Side-chain edits in a minibinder against a pRiA4b Orf3-like protein

The target was a plasmid pRiA4b Orf3-like domain-containing protein from Gammaproteobacteria.

Target sequence: MIQILKVKLLSGIHAREDWECTFEVPTDWDLVDLHLSIQKLVDFDNDHLFEFYIGNTELSHERQLFMCDEDSIEDTSIAEILELMKGKKKLFYMFDYGDSWRFQISKSRKKPYAVDPNVEYPVMLTETGTKPEQYPGWDDDWDDD

Starting minibinder sequence: QRYPFTPRTRHRLDRQLAIVAEIAPEMSEEDLRFLAERAEQVRRGELSADLFAQSVHQIKYSL

The two are predicted to dock like this:
């Protein structure tokens, strides 16, 4: 089944402007696949560790944690994560423990639908705001010309 | 070395050590010793700056 999700930038060392997008993913994909999807959508380099967590707020001490160096990341599907989000729990994604890029992931109200075997997922549907720069001024500072 | 100690790695390590200094009054001596050893592993190229940052994050959230 395909679910439409939204990913919204909350914070990060160089986060300056709002950014969010909606996208399609198969619900039988795991949290590694979700991580890779978000990296592609936000145009980051997938060069650091990450985690997912479920809690009442972005900074909740009480949270269900899914760390990239644990089996739970590969053993948990998007469908299973969506079940855990019922009861007003929210899903968060943190990329790069040093730069602390944080995002909220939410489910669309649209019902799931069949996978299209001719489509490569994720598929971006909408994008609002400006993609954050993971390394602002990198090209200017290095002067590769 | 598995993880070369580049200027970028040094910068990332220094930022994490600043965080450690900030939370140190609330940390146990065991956790301070653990992070000090891990910081040396980063300098020696035996541990990535990412894994050090993860360790700092885990300790900070346990306080």
């Amino acid at each position: 089944m395909i679910q439409i999700l939204k990913v919204k930038l909350l914070s990060g060392i160089h986060a300056r402007e709002d950014w969010e997008c909606t996208f399609e993913v198969p619900t039988d994909w795991d949290l590694v696949d979700l991580h890779l999807s978000i990296q592609k959508l936000v145009d980051f380099d997938n060069d650091h560790l990450f985690e997912f967590y479920i809690g009442n707020t972005e900074l909740s001490h009480e949270r269900q944690l899914f760390m990239c160096d644990e089996d739970s990341i590969e053993d948990t599907s998007i469908a299973e994560i969506l079940e855990l989000m019922k009861g007003k729990k929210k899903l968060f994604y943190m990329f790069d423990y040093g730069d602390s890029w944080r995002f909220q992931i939410s489910k669309s109200r649209k019902k799931p639908y069949a996978v299209d075997p001719n489509v490569e997922y994720p598929v971006m549907l909408t994008e609002t705001g400006t993609k954050p720069e993971q390394y602002p001024g990198w090209d200017d500072d290095w002067d590769d010309d | 070395q598995r993880y070369p100690f580049t200027p970028r790695t040094r910068h990332r390590l220094d930022r994490q050590l600043a965080i450690v200094a900030e939370i140190a009054p609330e940390m146990s001596e065991e956790d301070l010793r653990f992070l000090a050893e891990r910081a040396e592993q980063v300098r020696r190229g035996e541990l990535s700056a990412d894994l050090f940052a993860q360790s700092v994050h885990q300790i900070k959230y346990s306080l």

All structures and all effects of edits described here were computed, and none was measured in an experiment.

The first round made the edit Q58R in helix 3 of the binder, where the glutamine rested against target M67. Affinity was expected to stay about the same, so the starting design was retained. The arginine kept the M67 contact and formed a salt bridge with target D69, while binder H11 came against target W142. An ion pair at a surface must compete with water, which may be why this one brought no clear gain.

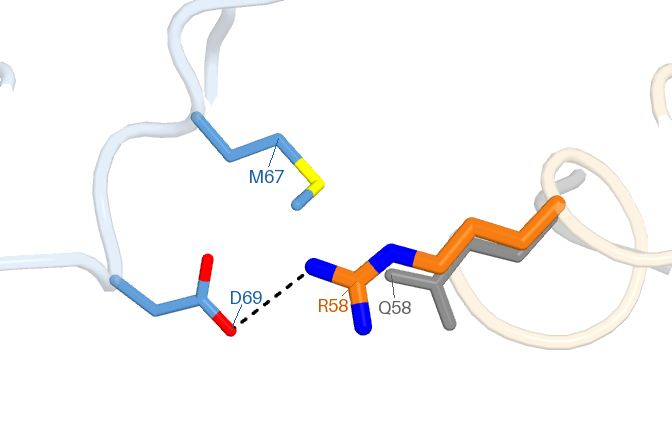
The Q58R edit beside target M67 and D69, with the old side chain in gray, the new one in orange and target residues in blue. These views use one predicted model apiece and draw its polar contacts as dashes; only those that persist from model to model count as bonds in the text.

Round two tried H57W, also in helix 3, at a histidine that lay against target Y97. The edit was expected to reduce affinity and was dropped. The variant could not be placed reliably on the target, so there were no new contacts to interpret. Possibly the indole was too bulky for the space the smaller imidazole had occupied.

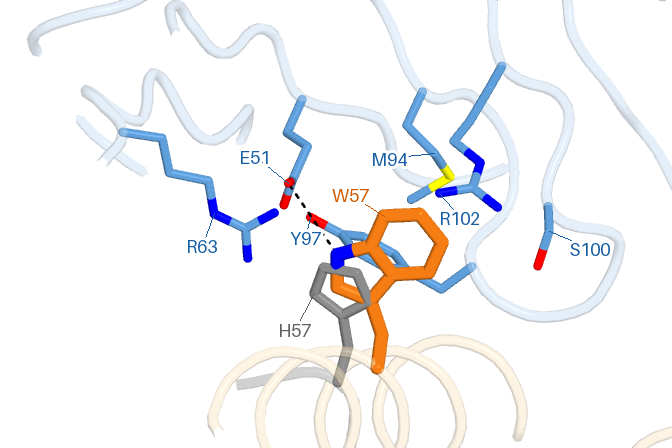
The H57W edit among target E51, R63, M94, Y97 and R102.

In round three, D14E lengthened an acidic side chain in helix 1 that had no consistent contact with the target. Predicted affinity hardly moved, and the edit was not kept. The glutamate found no steady partner either, as might be anticipated for a conservative change outside the interface. A hydrogen bond appeared between binder Y61 and target R102, without evident benefit.

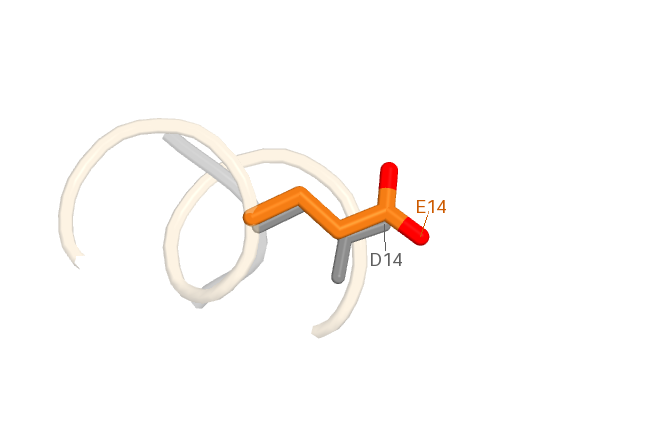
The D14E edit, with no target residue near enough to be drawn.

Round four introduced Q54R in helix 3. The glutamine had leaned on target L49, M67 and Y97 and made a hydrogen bond to target D69. This edit was expected to enhance affinity, and the variant became the best design so far. The arginine gave up L49 but stayed against M67 and Y97, and it now met D69 through a salt bridge. It probably suited the site because its aliphatic stem could cover nonpolar surface while its charged tip reached the carboxylate.

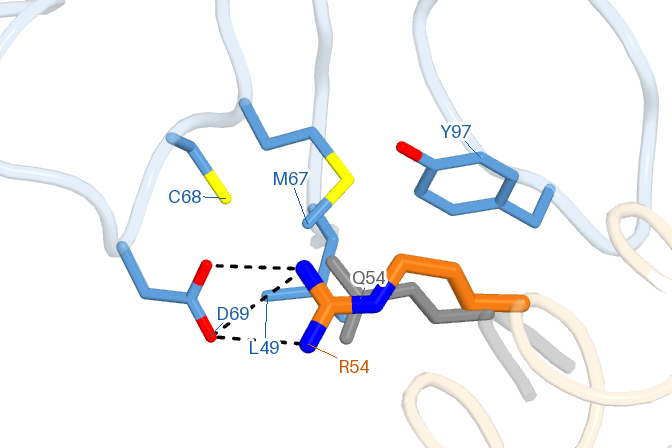
The Q54R edit with target L49, M67, D69 and Y97.

Round five tested D50Y, a turn earlier in the same helix. The aspartate was hydrogen-bonded to target H48, touched both H48 and L49, and sat near the like charge of target D96. A large reduction in affinity was expected, and the aspartate stayed. No trustworthy binding arrangement emerged for the variant. The close fit and hydrogen bond of the small residue may have mattered more than any repulsion from D96, and a phenol ring may simply not have fitted.

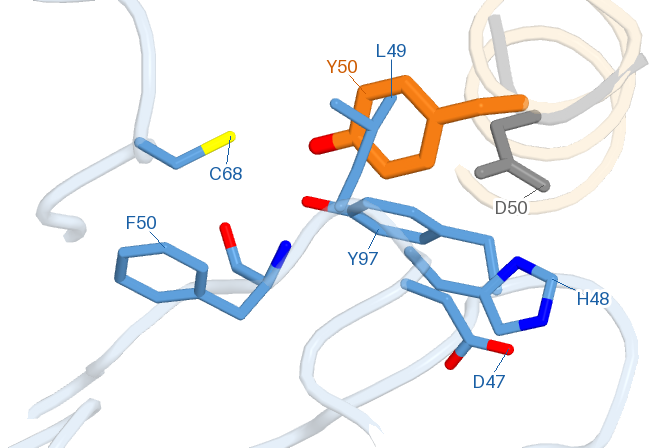
The D50Y variant laid onto the earlier design's pose, near target D47, H48, L49 and Y97.

In round six the edit was R12K, in helix 1, where the arginine formed salt bridges with target D96 and D99. It was expected to reduce affinity sharply and was discarded. The lysine paired with D96 and made a hydrogen bond to target H48 but did not hold D99; nearby, binder R15 touched target I13. Since the charge was unchanged, the likely cause was the loss of the guanidinium group, whose reach and broad array of donors suit a cluster of acceptors.

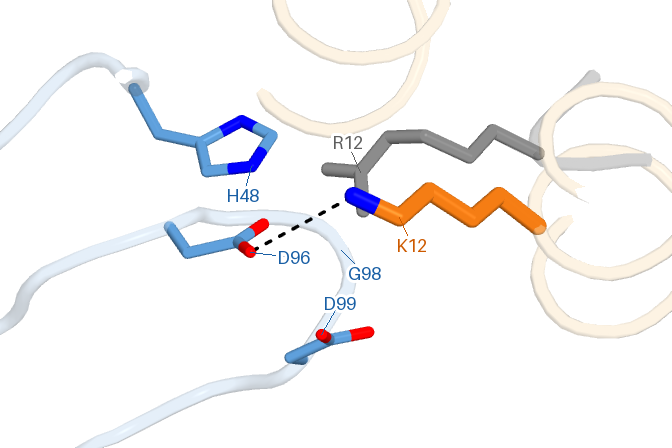
The R12K edit with target H48, D96, G98 and D99.

Round seven made Y61M near the end of helix 3. The tyrosine had lain against target R63 and formed hydrogen bonds to the backbone of target S60 and H61. The change was expected to enhance affinity and was carried forward with Q54R. The methionine showed only a backbone hydrogen bond with target H61, while binder H57 gained contact with target M94 and binder R15 with target I13. The local contacts did not explain the gain, although removing the ring may have let the binder settle better elsewhere.

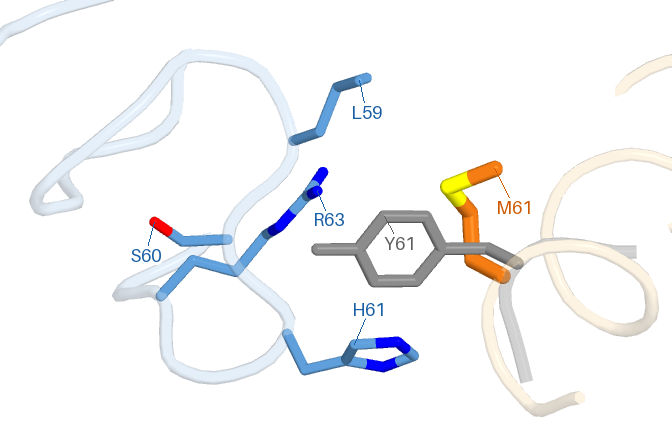
The Y61M edit beside target L59, S60, H61 and R63.

Round eight turned to F5Y, at a binder loop residue with no lasting target contact. The edit was expected to leave affinity essentially unchanged, so the best design so far stood. The tyrosine likewise stayed clear of the target, presumably leaving its hydroxyl to solvent. Binder R15 lost its contact with target I13 at no apparent cost.

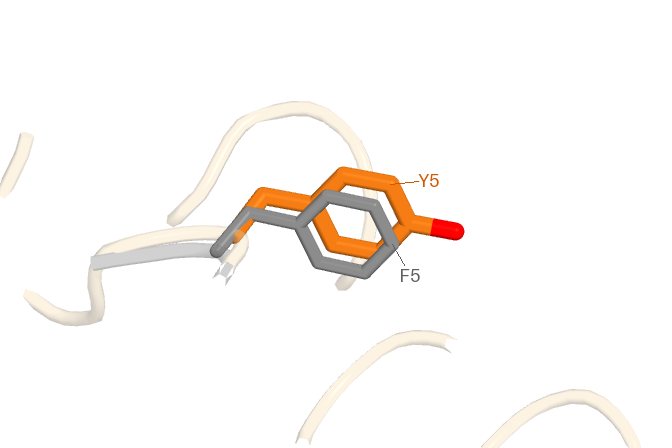
The F5Y edit, with no target residue within drawing distance.

In round nine, R54L replaced the arginine that lay on target M67 and Y97 and paired with target D69. Affinity was expected to fall steeply, and the arginine was kept. Leucine still touched M67 and Y97 but had nothing to offer D69. Binder R8 also lost target Y135 and binder L51 lost target L49, although binder H11 gained target W138. Nonpolar contact alone seemed insufficient at a position where both glutamine and arginine had engaged the carboxylate.

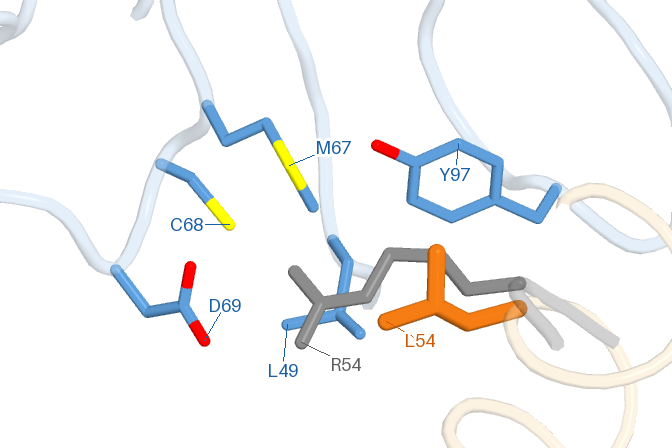
The R54L edit among target L49, M67, D69 and Y97.

Round ten tried L51F, at a helix 3 leucine in contact with target L49. No appreciable change in affinity was expected, and the edit was left out. The phenylalanine touched the same residue and gained no other partner, suggesting that either hydrophobic side chain covered this small patch adequately.

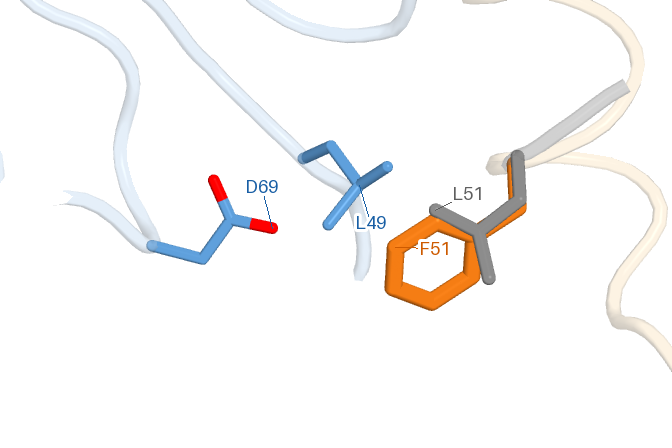
The L51F edit next to target L49 and D69.

Round eleven made R8Y in helix 1, where the arginine lay along target Y135 and W138. The edit was expected to enhance affinity, and it joined Q54R and Y61M in the best design so far. In place of those contacts, the tyrosine formed hydrogen bonds to target H48 and Y135. Binder R12 also gained a hydrogen bond to H48, while binder R15 lost contact with target I13. The rigid ring probably presented its hydroxyl well and helped organize a polar network around H48.

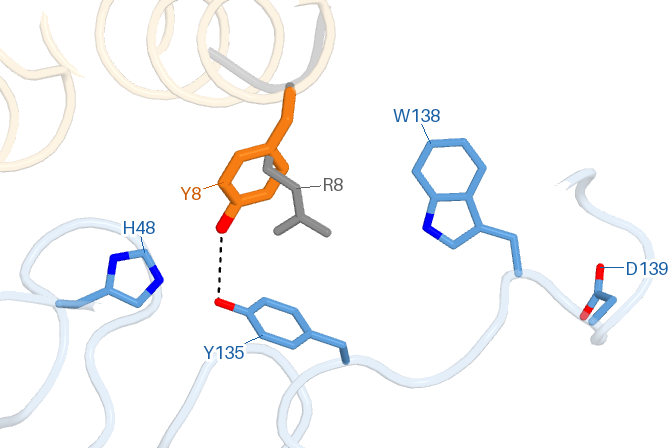
The R8Y edit with target H48, Y135, W138 and D139.

Round twelve tested R54D at the binder arginine that spanned target M67, Y97 and D69. It was expected to reduce affinity greatly and was rejected. The modelling gave no dependable placement for this variant. Aspartate would bring a negative charge toward D69 and has little aliphatic surface for M67 and Y97, so it plausibly failed at both of the arginine's jobs.

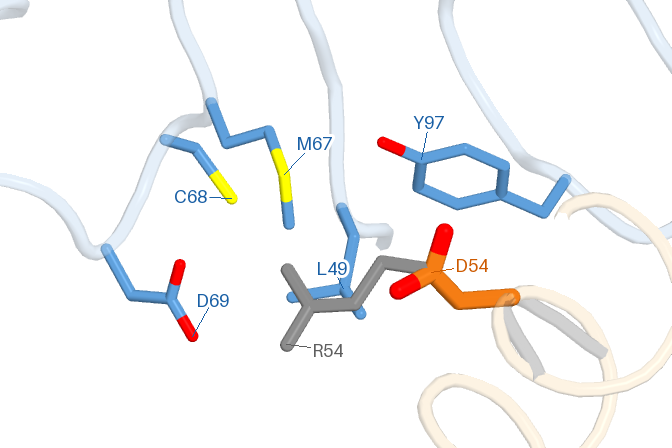
The R54D variant laid onto the earlier design's pose, with target L49, M67, D69 and Y97.

In round thirteen, R12K was made in the design carrying Y8, where the arginine had a hydrogen bond to target H48 as well as salt bridges to target D96 and D99. The expected result was a large reduction in affinity, so R12 remained. This time the lysine kept both salt bridges but lost H48, and binder R15 picked up target I13. In neither background did lysine engage all three partners, which supported the inference that arginine's shape mattered beyond its charge.

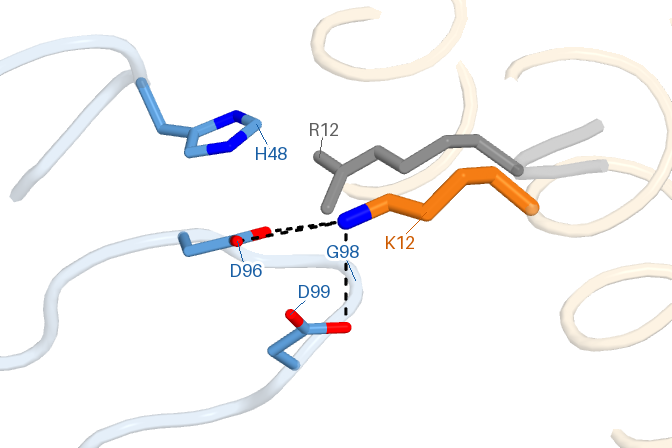
The R12K edit beside target H48, D96, G98 and D99.

Round fourteen introduced Q16K at a helix 1 glutamine that only grazed target Y97 and G98. The edit was expected to reduce affinity and was not adopted. The lysine made hydrogen bonds to the backbone of both residues and pressed against G98. Binder R15 gained target I13, but binder Y8 lost its hydrogen bond to target Y135. That loss, or the cost of partly desolvating a charge without an acidic partner, may have outweighed the added contacts.

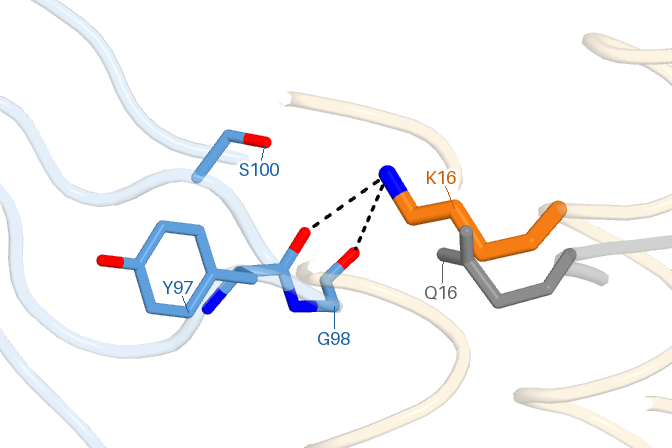
The Q16K edit near target Y97, G98 and S100.

Round fifteen applied F5Y to the best design so far, in which the loop phenylalanine still had no regular partner on the target. Predicted affinity was about level, and the phenylalanine stayed. The tyrosine again made no steady contact. Binder Y8 lost its hydrogen bond to target H48, which suggested that this bond alone did not account for the benefit of R8Y.

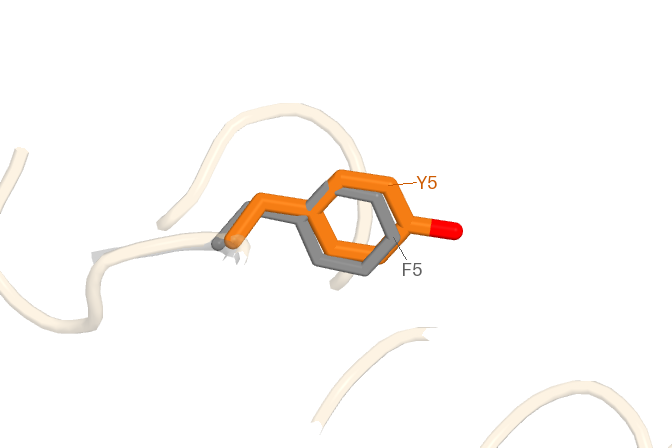
The F5Y edit, with no target residue close enough to show.

In round sixteen, H57I replaced the helix 3 histidine, which by then rested on target M94 and Y97. Affinity was expected to drop markedly, and the edit was set aside. Isoleucine held Y97 but lost M94. Binder R12 also lost its hydrogen bond to target H48, while binder D50 gained one to the backbone of target L49. Taken with the tryptophan result, this suggested a site suited to a small, flat, polar ring, which neither a branched side chain nor a larger ring could imitate.

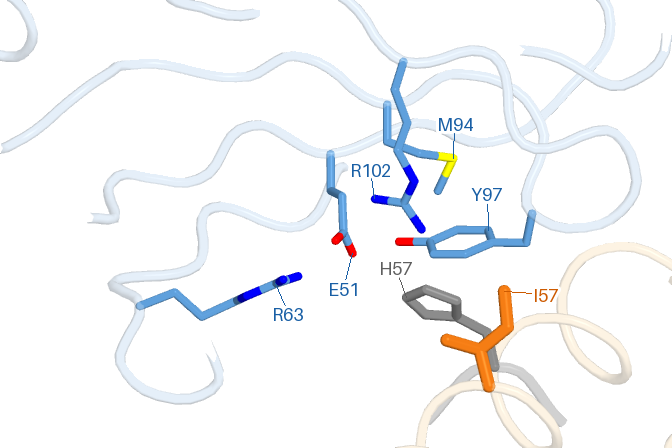
The H57I edit among target E51, R63, M94, Y97 and R102.

Round seventeen made R54L in the design carrying Y8, with the arginine still lying over target M67 and Y97 and paired with target D69. The edit was expected to reduce affinity severely and was not kept. Leucine preserved the M67 and Y97 contacts without the salt bridge. Binder L51 again came away from target L49, binder R12 lost target H48, and binder R15 gained target I13. The similar result in both backgrounds suggested that the D69 pairing helped seat this part of helix 3.

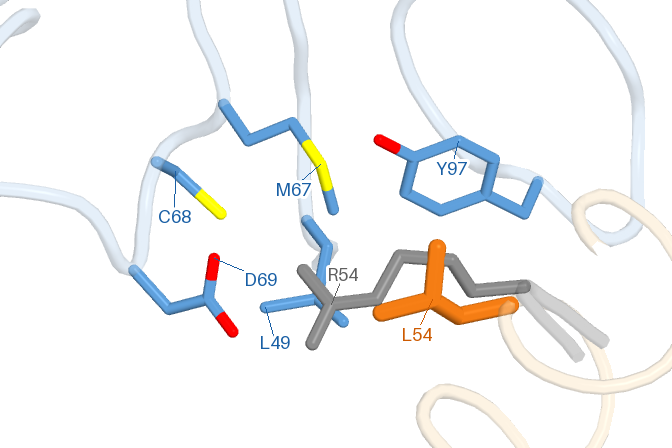
The R54L edit with target L49, M67, C68, D69 and Y97.

The best design overall carried R8Y, Q54R and Y61M. Together these edits were expected to enhance affinity greatly over the starting design, and the interface was modelled with confidence.

Final sequence: QRYPFTPYTRHRLDRQLAIVAEIAPEMSEEDLRFLAERAEQVRRGELSADLFARSVHQIKMSL

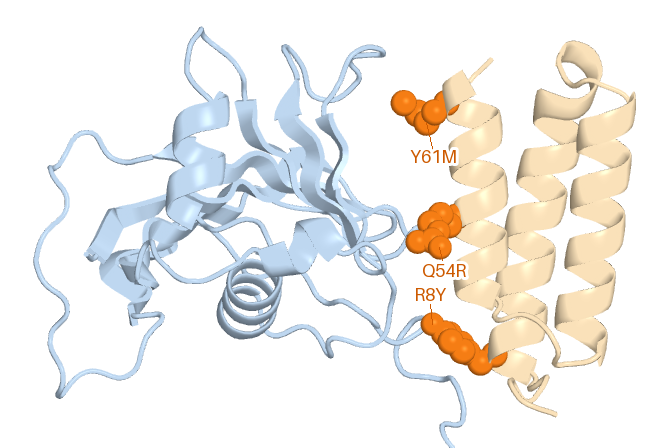
The whole final complex, with the target in pale blue, the binder in pale orange and the side chains changed by R8Y, Q54R and Y61M as orange spheres.

The predictions favored a binder that met the target's acidic loop residues with arginines and fitted closely around target H48 and Y97. On binder helix 1, that meant arginine at position 12 for target D96, D99 and H48, and tyrosine at position 8 for hydrogen bonds to target H48 and Y135. Binder R15 engaged target D99 and the backbone of G98, although it was never varied.

On binder helix 3, the predictions favored arginine at position 54, long enough to cover target M67 and Y97 and charged to pair with D69. They also favored aspartate at 50 against target H48 and L49, and histidine at 57 against target M94 and Y97. Leucine and phenylalanine served about equally at 51, and the untested binder A53 lay against target Y97. Methionine was preferred to tyrosine at 61, though it was not among the final interface contacts.

The binder changes to avoid, by these predictions, were lysine at 12 or 16, leucine or aspartate at 54, tyrosine at 50, and tryptophan or isoleucine at 57. Conservative edits away from the interface, at 5 and 14, made little difference, as did an added salt bridge from 58. Positive charge alone was therefore not enough for this acidic site: the predictions favored it where the side chain's length and shape also matched its partners.